Nanobody mutants against a ribosomal protein eL8/eL30/eS12/Gadd45 domain-containing protein

Target sequence: MAPKKNKRTADSINSRLALVMKSGKVTLGYKSTLKSLRTGKAKLVIIAGNTPPLRKSELEYYAMLSKTSVHHFSGNNIELGTACGKLFRCSTMAIIDAGDSDILTTSTE

Starting nanobody, numbered sequentially along the chain: EVQLLESGGGLVQAGDSLRLSCAASGRTSSIEATGWFRQAPGKEREFVAAIIGSSGSTYYADSVKGRFTISRDNAKNTVYLQMNSLKPEDTAIYYCAALYSRDDDSDDDSPADIYWGQGTQVTVSS

This is the structural model for those sequences.
């Protein structure tokens, strides 16, 4: 199986994230993301590529229990925060309301 | 500590180009990303472009893609924003910002380590 490059997907998700930030609702950060999973509000969880393995596994477990999709962002936490239009470290985030973005219909890409 | 000095702003005509510079001094090896933000009168500060310190990856707001280019000269600790095909809606105060890696910011997703320049005015007349 040849590995697939995710650079195209990361560029596409950056534009979708920017639109969610403008027209929808997100929560940024590990603690608030867990809360959104426990309360059933998260529609998609995005995990930065440099998230520690134990934390990543924990987030995946809670997402599985709540039947919430997970997207593994190819960039690090600085790149994820930057994709959201903030110069900000963002290791984990949740989409609560996609607004005008089609990020939920093209998730996992 | 880190200090950021913007330069290159001014008054230009629509369609012109302008190059902004952000010179960093101090402990520049700890800068993880440098970006440009802008604030037009009566509007909130908005993201324009950023470059990641280690990888050189670049990010742009949709409104400037294809017209603006962010770049870096590591020998001079300077980040540039080349602004082409300027429009009146690009008129704003442009701020350089640096995300600084402090020791032990362990697991919070916080913007607490951002250093801002004082801003440089760009005015684009029709």
């Amino acid at each position: 199986m040849a590995p697939k490059k995710n650079k195209r997907t990361a560029d596409s998700i950056n534009s979708r994230l920017a639109l969610v930030m403008k027209s929808g609702k997100v929560t940024l950060g590990y603690k608030s993301t867990l809360k959104s999973l426990r309360t059933g509000k998260a529609k998609l969880v995005i995990i930065a590529g440099n998230t520690p393995p134990l934390r990543k596994s924990e987030l995946e477990y809670y997402a599985m229990l709540s039947k919430t999709s997970v997207h593994h962002f190819s960039g690090n936490n600085i790149e994820l925060g930057t994709a959201c239009g903030k110069l900000f470290r963002c290791s984990t985030m949740a989409i609560i309301d996609a607004g005008d973005s089609d990020i939920l219909t093209t998730s996992t890409e | 500590e880190v200090q950021l000095l913007e330069s290159g702003g001014g008054l230009v005509q629509a369609g012109d180009s302008l190059r902004l510079s952000c010179a960093a001094s101090g402990r520049t090896s700890s800068i993880e990303a440098t970006g440009w933000f802008r604030q037009a009168p009566g509007k909130e500060r908005e993201f324009v472009a950023a470059i990641i310190g280690s990888s050189g990856s670049t990010y742009y707001a949709d409104s400037v893609k294809g017209r603006f280019t962010i770049s870096r000269d590591n020998a001079k600790n300077t980040v540039y924003l080349q602004m082409n095909s300027l429009k009146p809606e690009d008129t704003a105060i442009y701020y350089c910002a640096a995300l600084y890696s402090r020791d032990d910011d362990s697991d919070d997703d916080s913007p607490a380590d951002i250093y801002w320049g004082q801003g440089t005015q760009v005015t684009v007349s029709s």

All structures and outcomes below come from a structural model and are plausible predictions that no experiment has checked.

1. The mutation I114->W, in the nanobody's CDR3, scored below the starting design, which served as the first parent sequence. The model could not place either nanobody on the target with confidence, so no contact explained why the larger, aromatic side chain did worse.

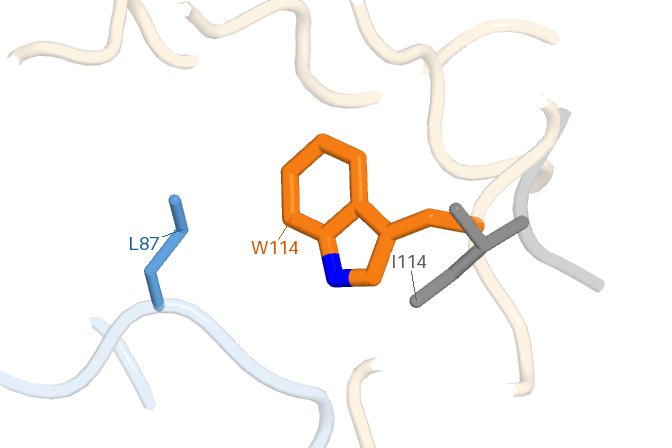
I114->W near target L87, with the old binder laid onto the new pose; in close-ups the old side chain is gray, the new one orange and target residues blue. Throughout, dashed lines are the polar contacts of just the one model drawn; a bond that most other predictions lack is treated as absent in the text.

2. G35->N, in CDR1, was disfavored by the calculation. It put a polar amide where glycine had no side chain and reduced the backbone's freedom. The binding mode remained uncertain, leaving the cause open.

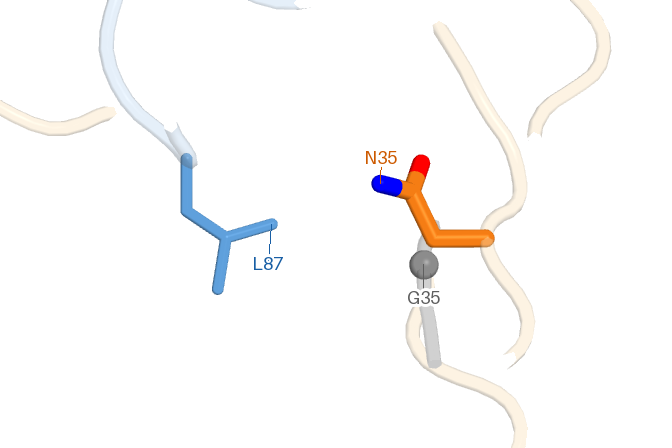
G35->N, shown with target L87.

3. The double mutant G35->N/L99->F scored below the parent sequence. Adding an aromatic ring in CDR3 to the CDR1 asparagine still gave no reliable placement. Since G35->N had been disfavored alone, the result said little about phenylalanine at 99.

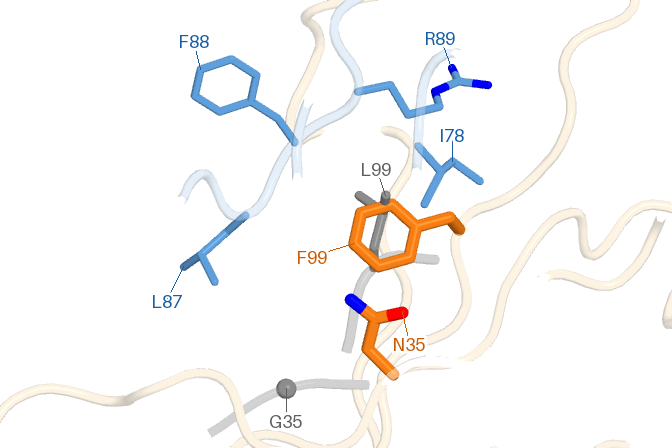
G35->N/L99->F, shown with target I78, L87, F88 and R89.

4. With A50->H/A98->S, the modelled interface deteriorated. Small alanines gave way to an imidazole in CDR2 and a hydroxyl in CDR3. Neither parent nor mutant settled into a trustworthy orientation, and the two effects could not be separated.

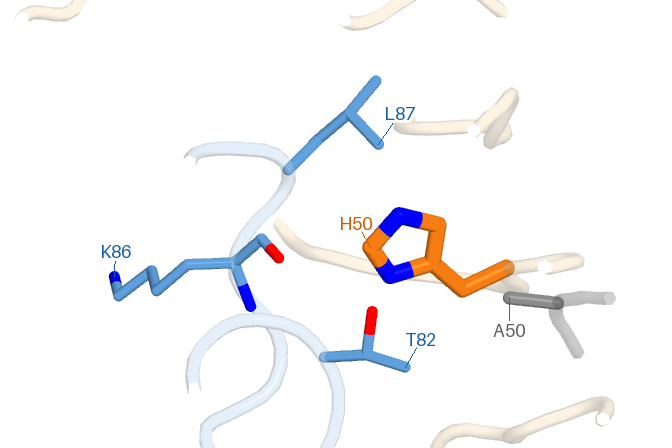
A50->H, shown with target T82, K86 and L87.

5. D109->V, in CDR3, scored about level with the parent sequence. The model did now place the nanobody, with the valine against target L28 and F88, a reasonable setting for a hydrophobic side chain. That contact brought no overall gain, and the starting design remained the parent.

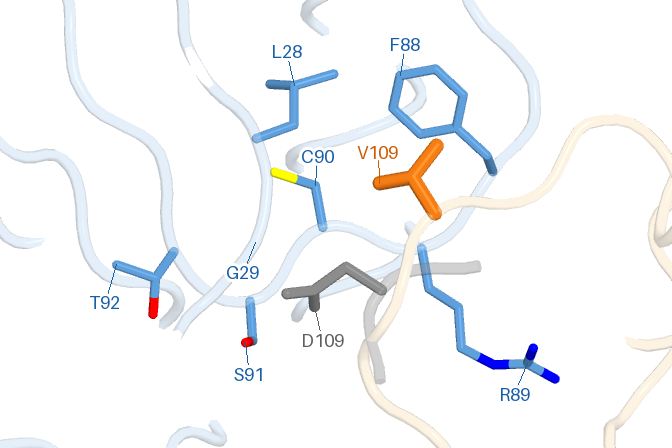
D109->V, shown with target L28, F88, R89 and nearby residues.

6. E32->D/S106->Y was favored by the calculation and became the parent sequence. Where the old parent had no dependable placement, D32 in CDR1 now lay against target I78 and formed a salt bridge with target R89, while Y106 in CDR3 rested on target R55. Aspartate holds the same charge as glutamate on a shorter arm, and tyrosine offers a broad face to an arginine. Either mutation, or both, may have helped.

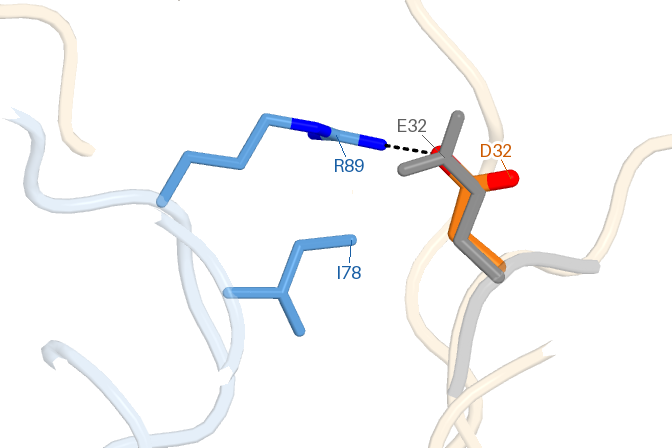
E32->D, shown with target I78 and R89.

7. D113->Q, in CDR3, scored below the new parent. The aspartate had only grazed target R89, yet with glutamine the model lost confidence in the complex. A negative charge near that arginine may have been useful even without a salt bridge.

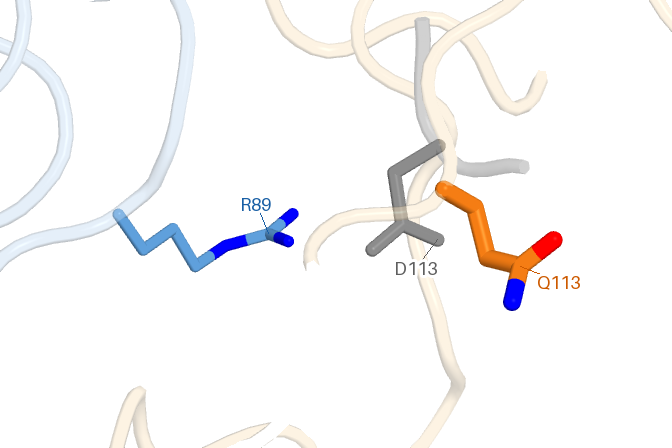
D113->Q, shown with target R89.

8. The calculation disfavored S57->D, in CDR2. The serine had been in marginal contact with target E79, and the mutant had no well-defined binding mode. Repulsion between neighboring carboxylates was a plausible cause, though the uncertain structure could not confirm it.

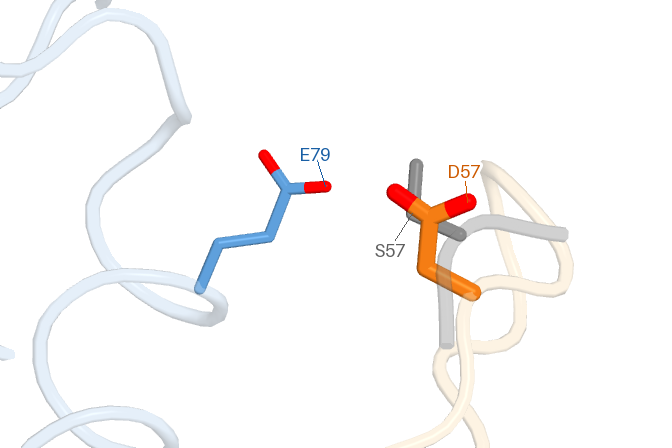
S57->D, shown with target E79.

9. The modelled interface deteriorated with D32->E/Y59->E. In the parent, D32 met target I78 and R89, and Y59 in CDR2 lay across target E79 and T82; the mutant could not be placed reliably. Replacing the ring with an acid beside E79 probably cost surface contact and added repulsion, but the return to the longer glutamate at 32 may also have contributed.

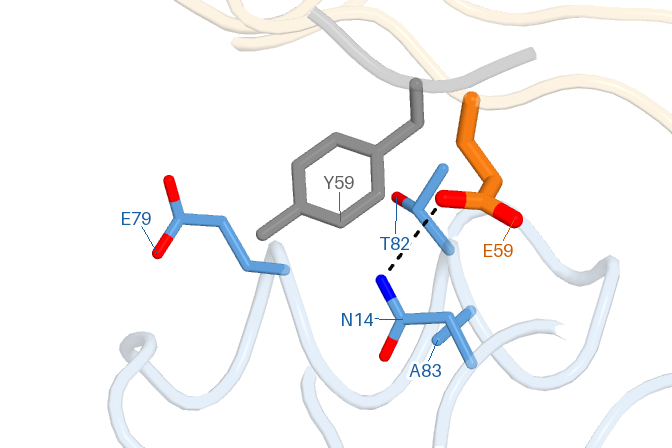
Y59->E, shown with target N14, E79, T82 and A83.

10. Y100->R, in CDR3, scored far above the parent sequence and replaced it. Both residues hydrogen bonded to target R89 through their own backbone, an interaction that needs no particular side chain. Elsewhere, binder I114 gained contact with target F88, and binder D32 moved off target I78. Removing the ring may have let the loop seat better, but these modest shifts did not explain so large a gain.

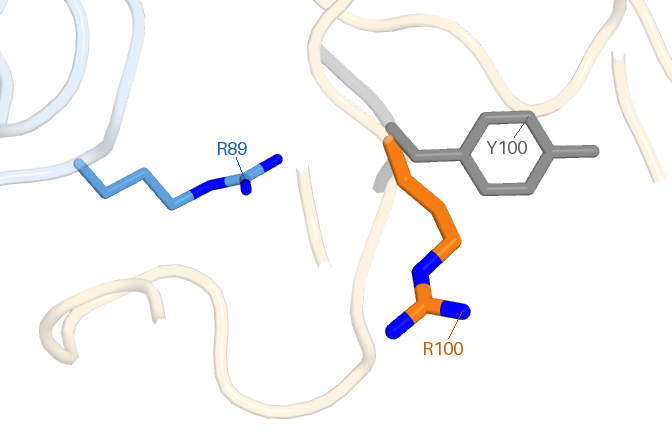
Y100->R, shown with target R89.

11. D105->Y, in CDR3, was strongly disfavored. The backbone of D105 had hydrogen bonded to target N50 and N77, whereas the tyrosine merely brushed N77. Binder D107 also lost its backbone bond to N77, and binder D108 its bonds to the backbone of target Y30 and S91. The bulky ring apparently disturbed the whole stretch of loop, showing that a side chain can matter even where the backbone makes the contacts.

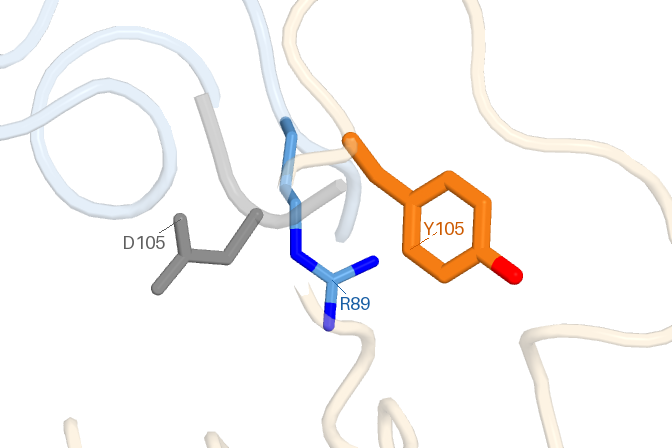
D105->Y, shown with target R89.

12. L99->I/R100->I scored far below the parent sequence. Binder L99 had nestled among target I78, F88 and R89, next to the backbone bond from R100 to R89, and the mutant had no credible placement. Isoleucine branches close to the backbone, so an adjacent pair might have strained this part of CDR3. Neither mutation was tested alone.

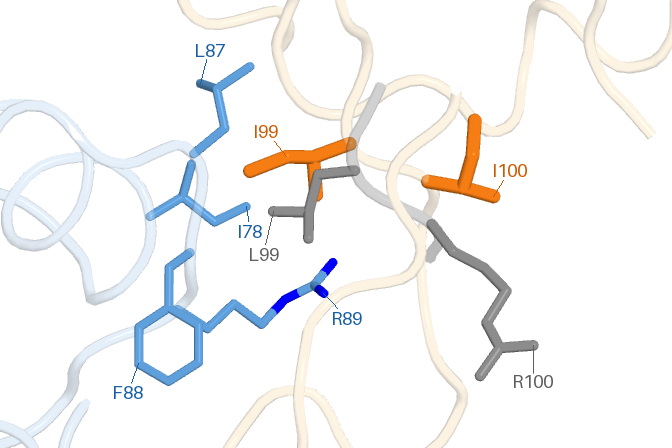
L99->I/R100->I, shown with target I78, L87, F88 and R89.

13. With L99->W, the modelled interface deteriorated sharply. The tryptophan contacted target L87 in place of the leucine's partners I78, F88 and R89. Binder D32 regained target I78, and binder I52 reached target E79 and T82, but binder F47 left T82, and the backbone bonds from R100 to target R89 and from Y106 to target N77 were lost. The indole was probably too large for the site and shifted the nanobody, at a cost the new contacts did not repay.

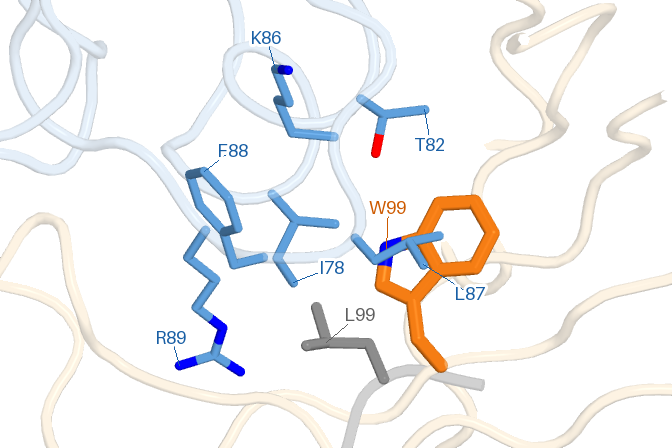
L99->W, shown with target I78, L87, F88, R89 and nearby residues.

14. The calculation disfavored Y106->V/I114->V, which shrank two CDR3 side chains. Y106 had covered target P52 and made a backbone bond to target N77; V106 only skimmed P52 and R55. Likewise, I114 had leaned on target F88, while V114 hardly reached target L87. Binder D107 lost its bond to N77 as well. New contacts from binder D32, S55 and Y59 to target I78, E79 and N14, respectively, apparently could not offset the looser CDR3.

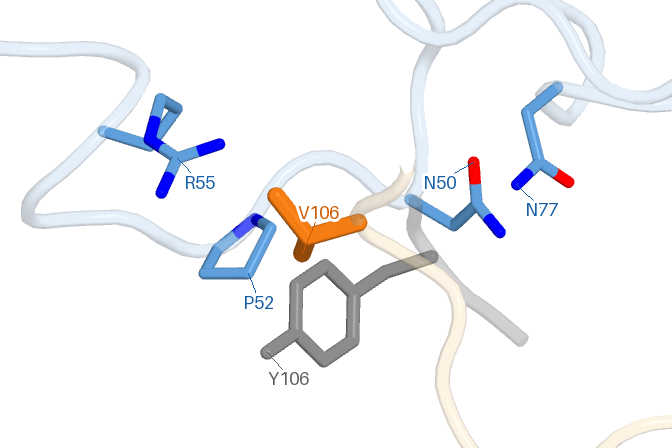
Y106->V, shown with target N50, P52, R55 and N77.

15. S57->R/R102->E scored far below the parent sequence. S57 had lightly touched target E79, and R102 in CDR3 had lain along target R89. On paper, both mutations offered an opposite charge to their target neighbor, yet the model could no longer position the nanobody with confidence. Charge pairing alone was therefore a poor guide, and the loss could not be assigned to either mutation.

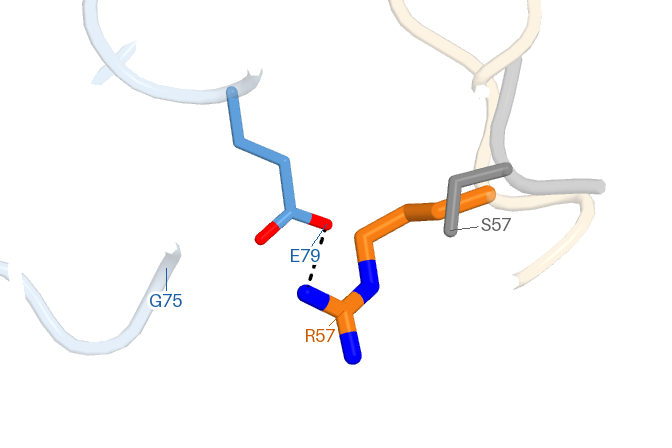
S57->R, shown with target G75 and E79.

16. R100->L/I114->T improved the modelled interface, and this mutant became the parent sequence. L100 kept the backbone bond to target R89, so that bond did not need arginine. T114 exchanged isoleucine's contact with target F88 for a hydrogen bond to the backbone of target L87, and framework residue F37 gained contact with target K86. Threonine is about valine's size, but its hydroxyl can engage an exposed peptide group. That bond, or removing a positive charge near R89, may have helped; the pairing left the credit undivided.

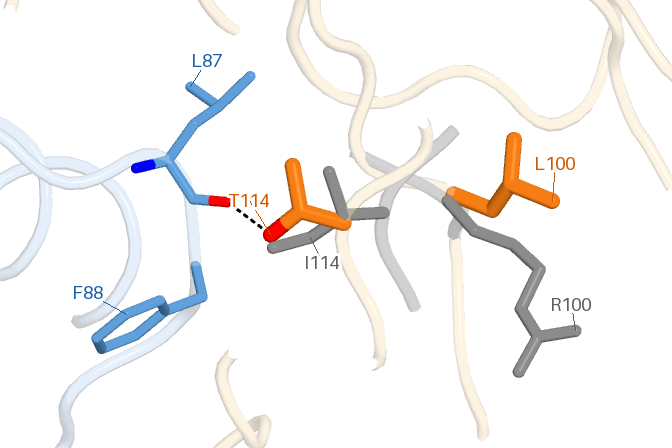
R100->L/I114->T, shown with target L87 and F88.

17. S101->L, in CDR3, was disfavored by the calculation. Serine and leucine alike made only glancing contact with target R89, but their neighbors changed: binder L99 lost contact with R89, and binder R102 brought its positive charge close to that arginine. The larger side chain seemed to rearrange the loop without adding useful contact of its own.

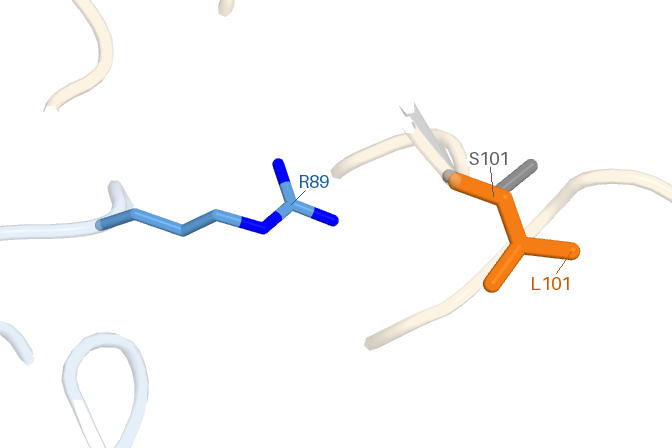
S101->L, shown with target R89.

18. The modelled interface deteriorated greatly with D108->F/D109->N, both in CDR3. D108 had hydrogen bonded to the backbone of target Y30 and to both backbone and side chain of target S91; phenylalanine kept only the contact with target G29. N109 preserved the contact with target F88 and the backbone-to-backbone bond with target R89, but lost the aspartate's salt bridge and side-chain bond to R89's backbone. The backbone bonds from binder D105 and D107 to target N77 also vanished. Together, the two carboxylates appeared to anchor the loop.

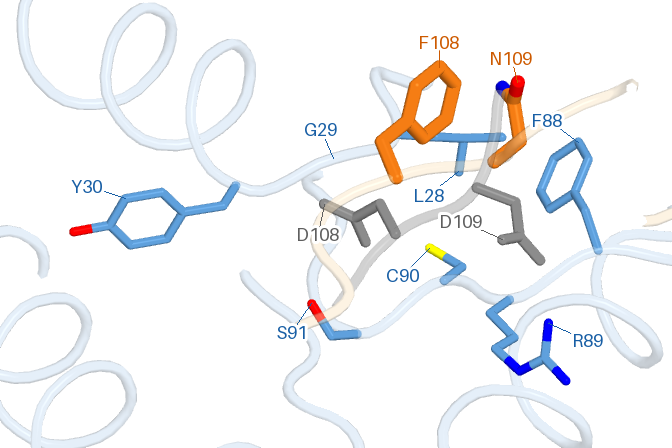
D108->F/D109->N, shown with target G29, Y30, F88, R89, S91 and nearby residues.

19. D32->Y/D108->S scored far below the parent sequence. The mutations removed the acid that paired with target R89 and the acid that bonded to target Y30 and S91, and the predicted placement became unreliable. Tyrosine cannot form a salt bridge in its neutral state, and serine was probably too short to span the aspartate's partners. Their separate costs remained unknown.

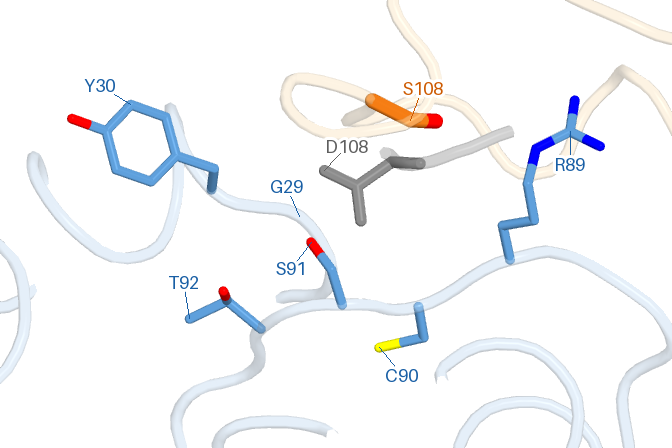
D108->S, shown with target G29, Y30, R89, S91 and nearby residues.

The best design was mutant 16, which carried E32->D/Y100->L/S106->Y/I114->T relative to the start. It scored far above the starting nanobody, and its interface was predicted with confidence.

Final sequence: EVQLLESGGGLVQAGDSLRLSCAASGRTSSIDATGWFRQAPGKEREFVAAIIGSSGSTYYADSVKGRFTISRDNAKNTVYLQMNSLKPEDTAIYYCAALLSRDDDYDDDSPADTYWGQGTQVTVSS

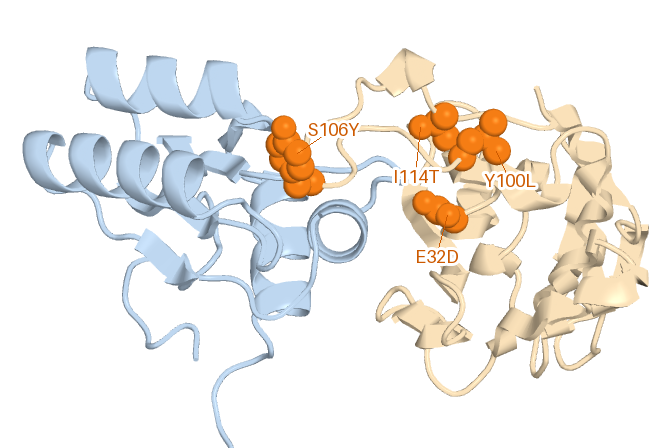
The whole final complex, with the target pale blue, the binder pale orange and side chains that differ from the start as orange spheres.

The predictions favored a binder organized around target R89. Aspartates at binder positions 32 and 109 formed salt bridges with it, the backbone at 100 and 109 hydrogen bonded to it, and L99 and R102 lay against it. Nearby, the calculation favored keeping the acidic CDR3: D108 bonded to target Y30 and S91, D107 paired with target R55, and the backbone of 105 to 107 held target N77, with the ring of Y106 on target P52.

The hydrophobic surface of target I78, L87 and F88 was best served by leucine at binder 99, supported by I52 and P111. Around it, framework F37 covered target K86 and L87, F47 covered target G85 and T82, and Y59 lay on T82 while hydrogen bonding to target E79. Framework D62 bonded to target S15. The favored combination also had leucine at 100, where tyrosine had done much worse than arginine, and a small hydroxyl-bearing side chain at 114 to reach the backbone of target L87.

The predictions argued against extra bulk at binder 99, 101 and 105, an acid at 57 beside target E79, and loss of the aspartate at 113. On the less direct evidence of double mutants, they also favored retaining the tyrosines at 59 and 106 and the aspartates at 32, 108 and 109.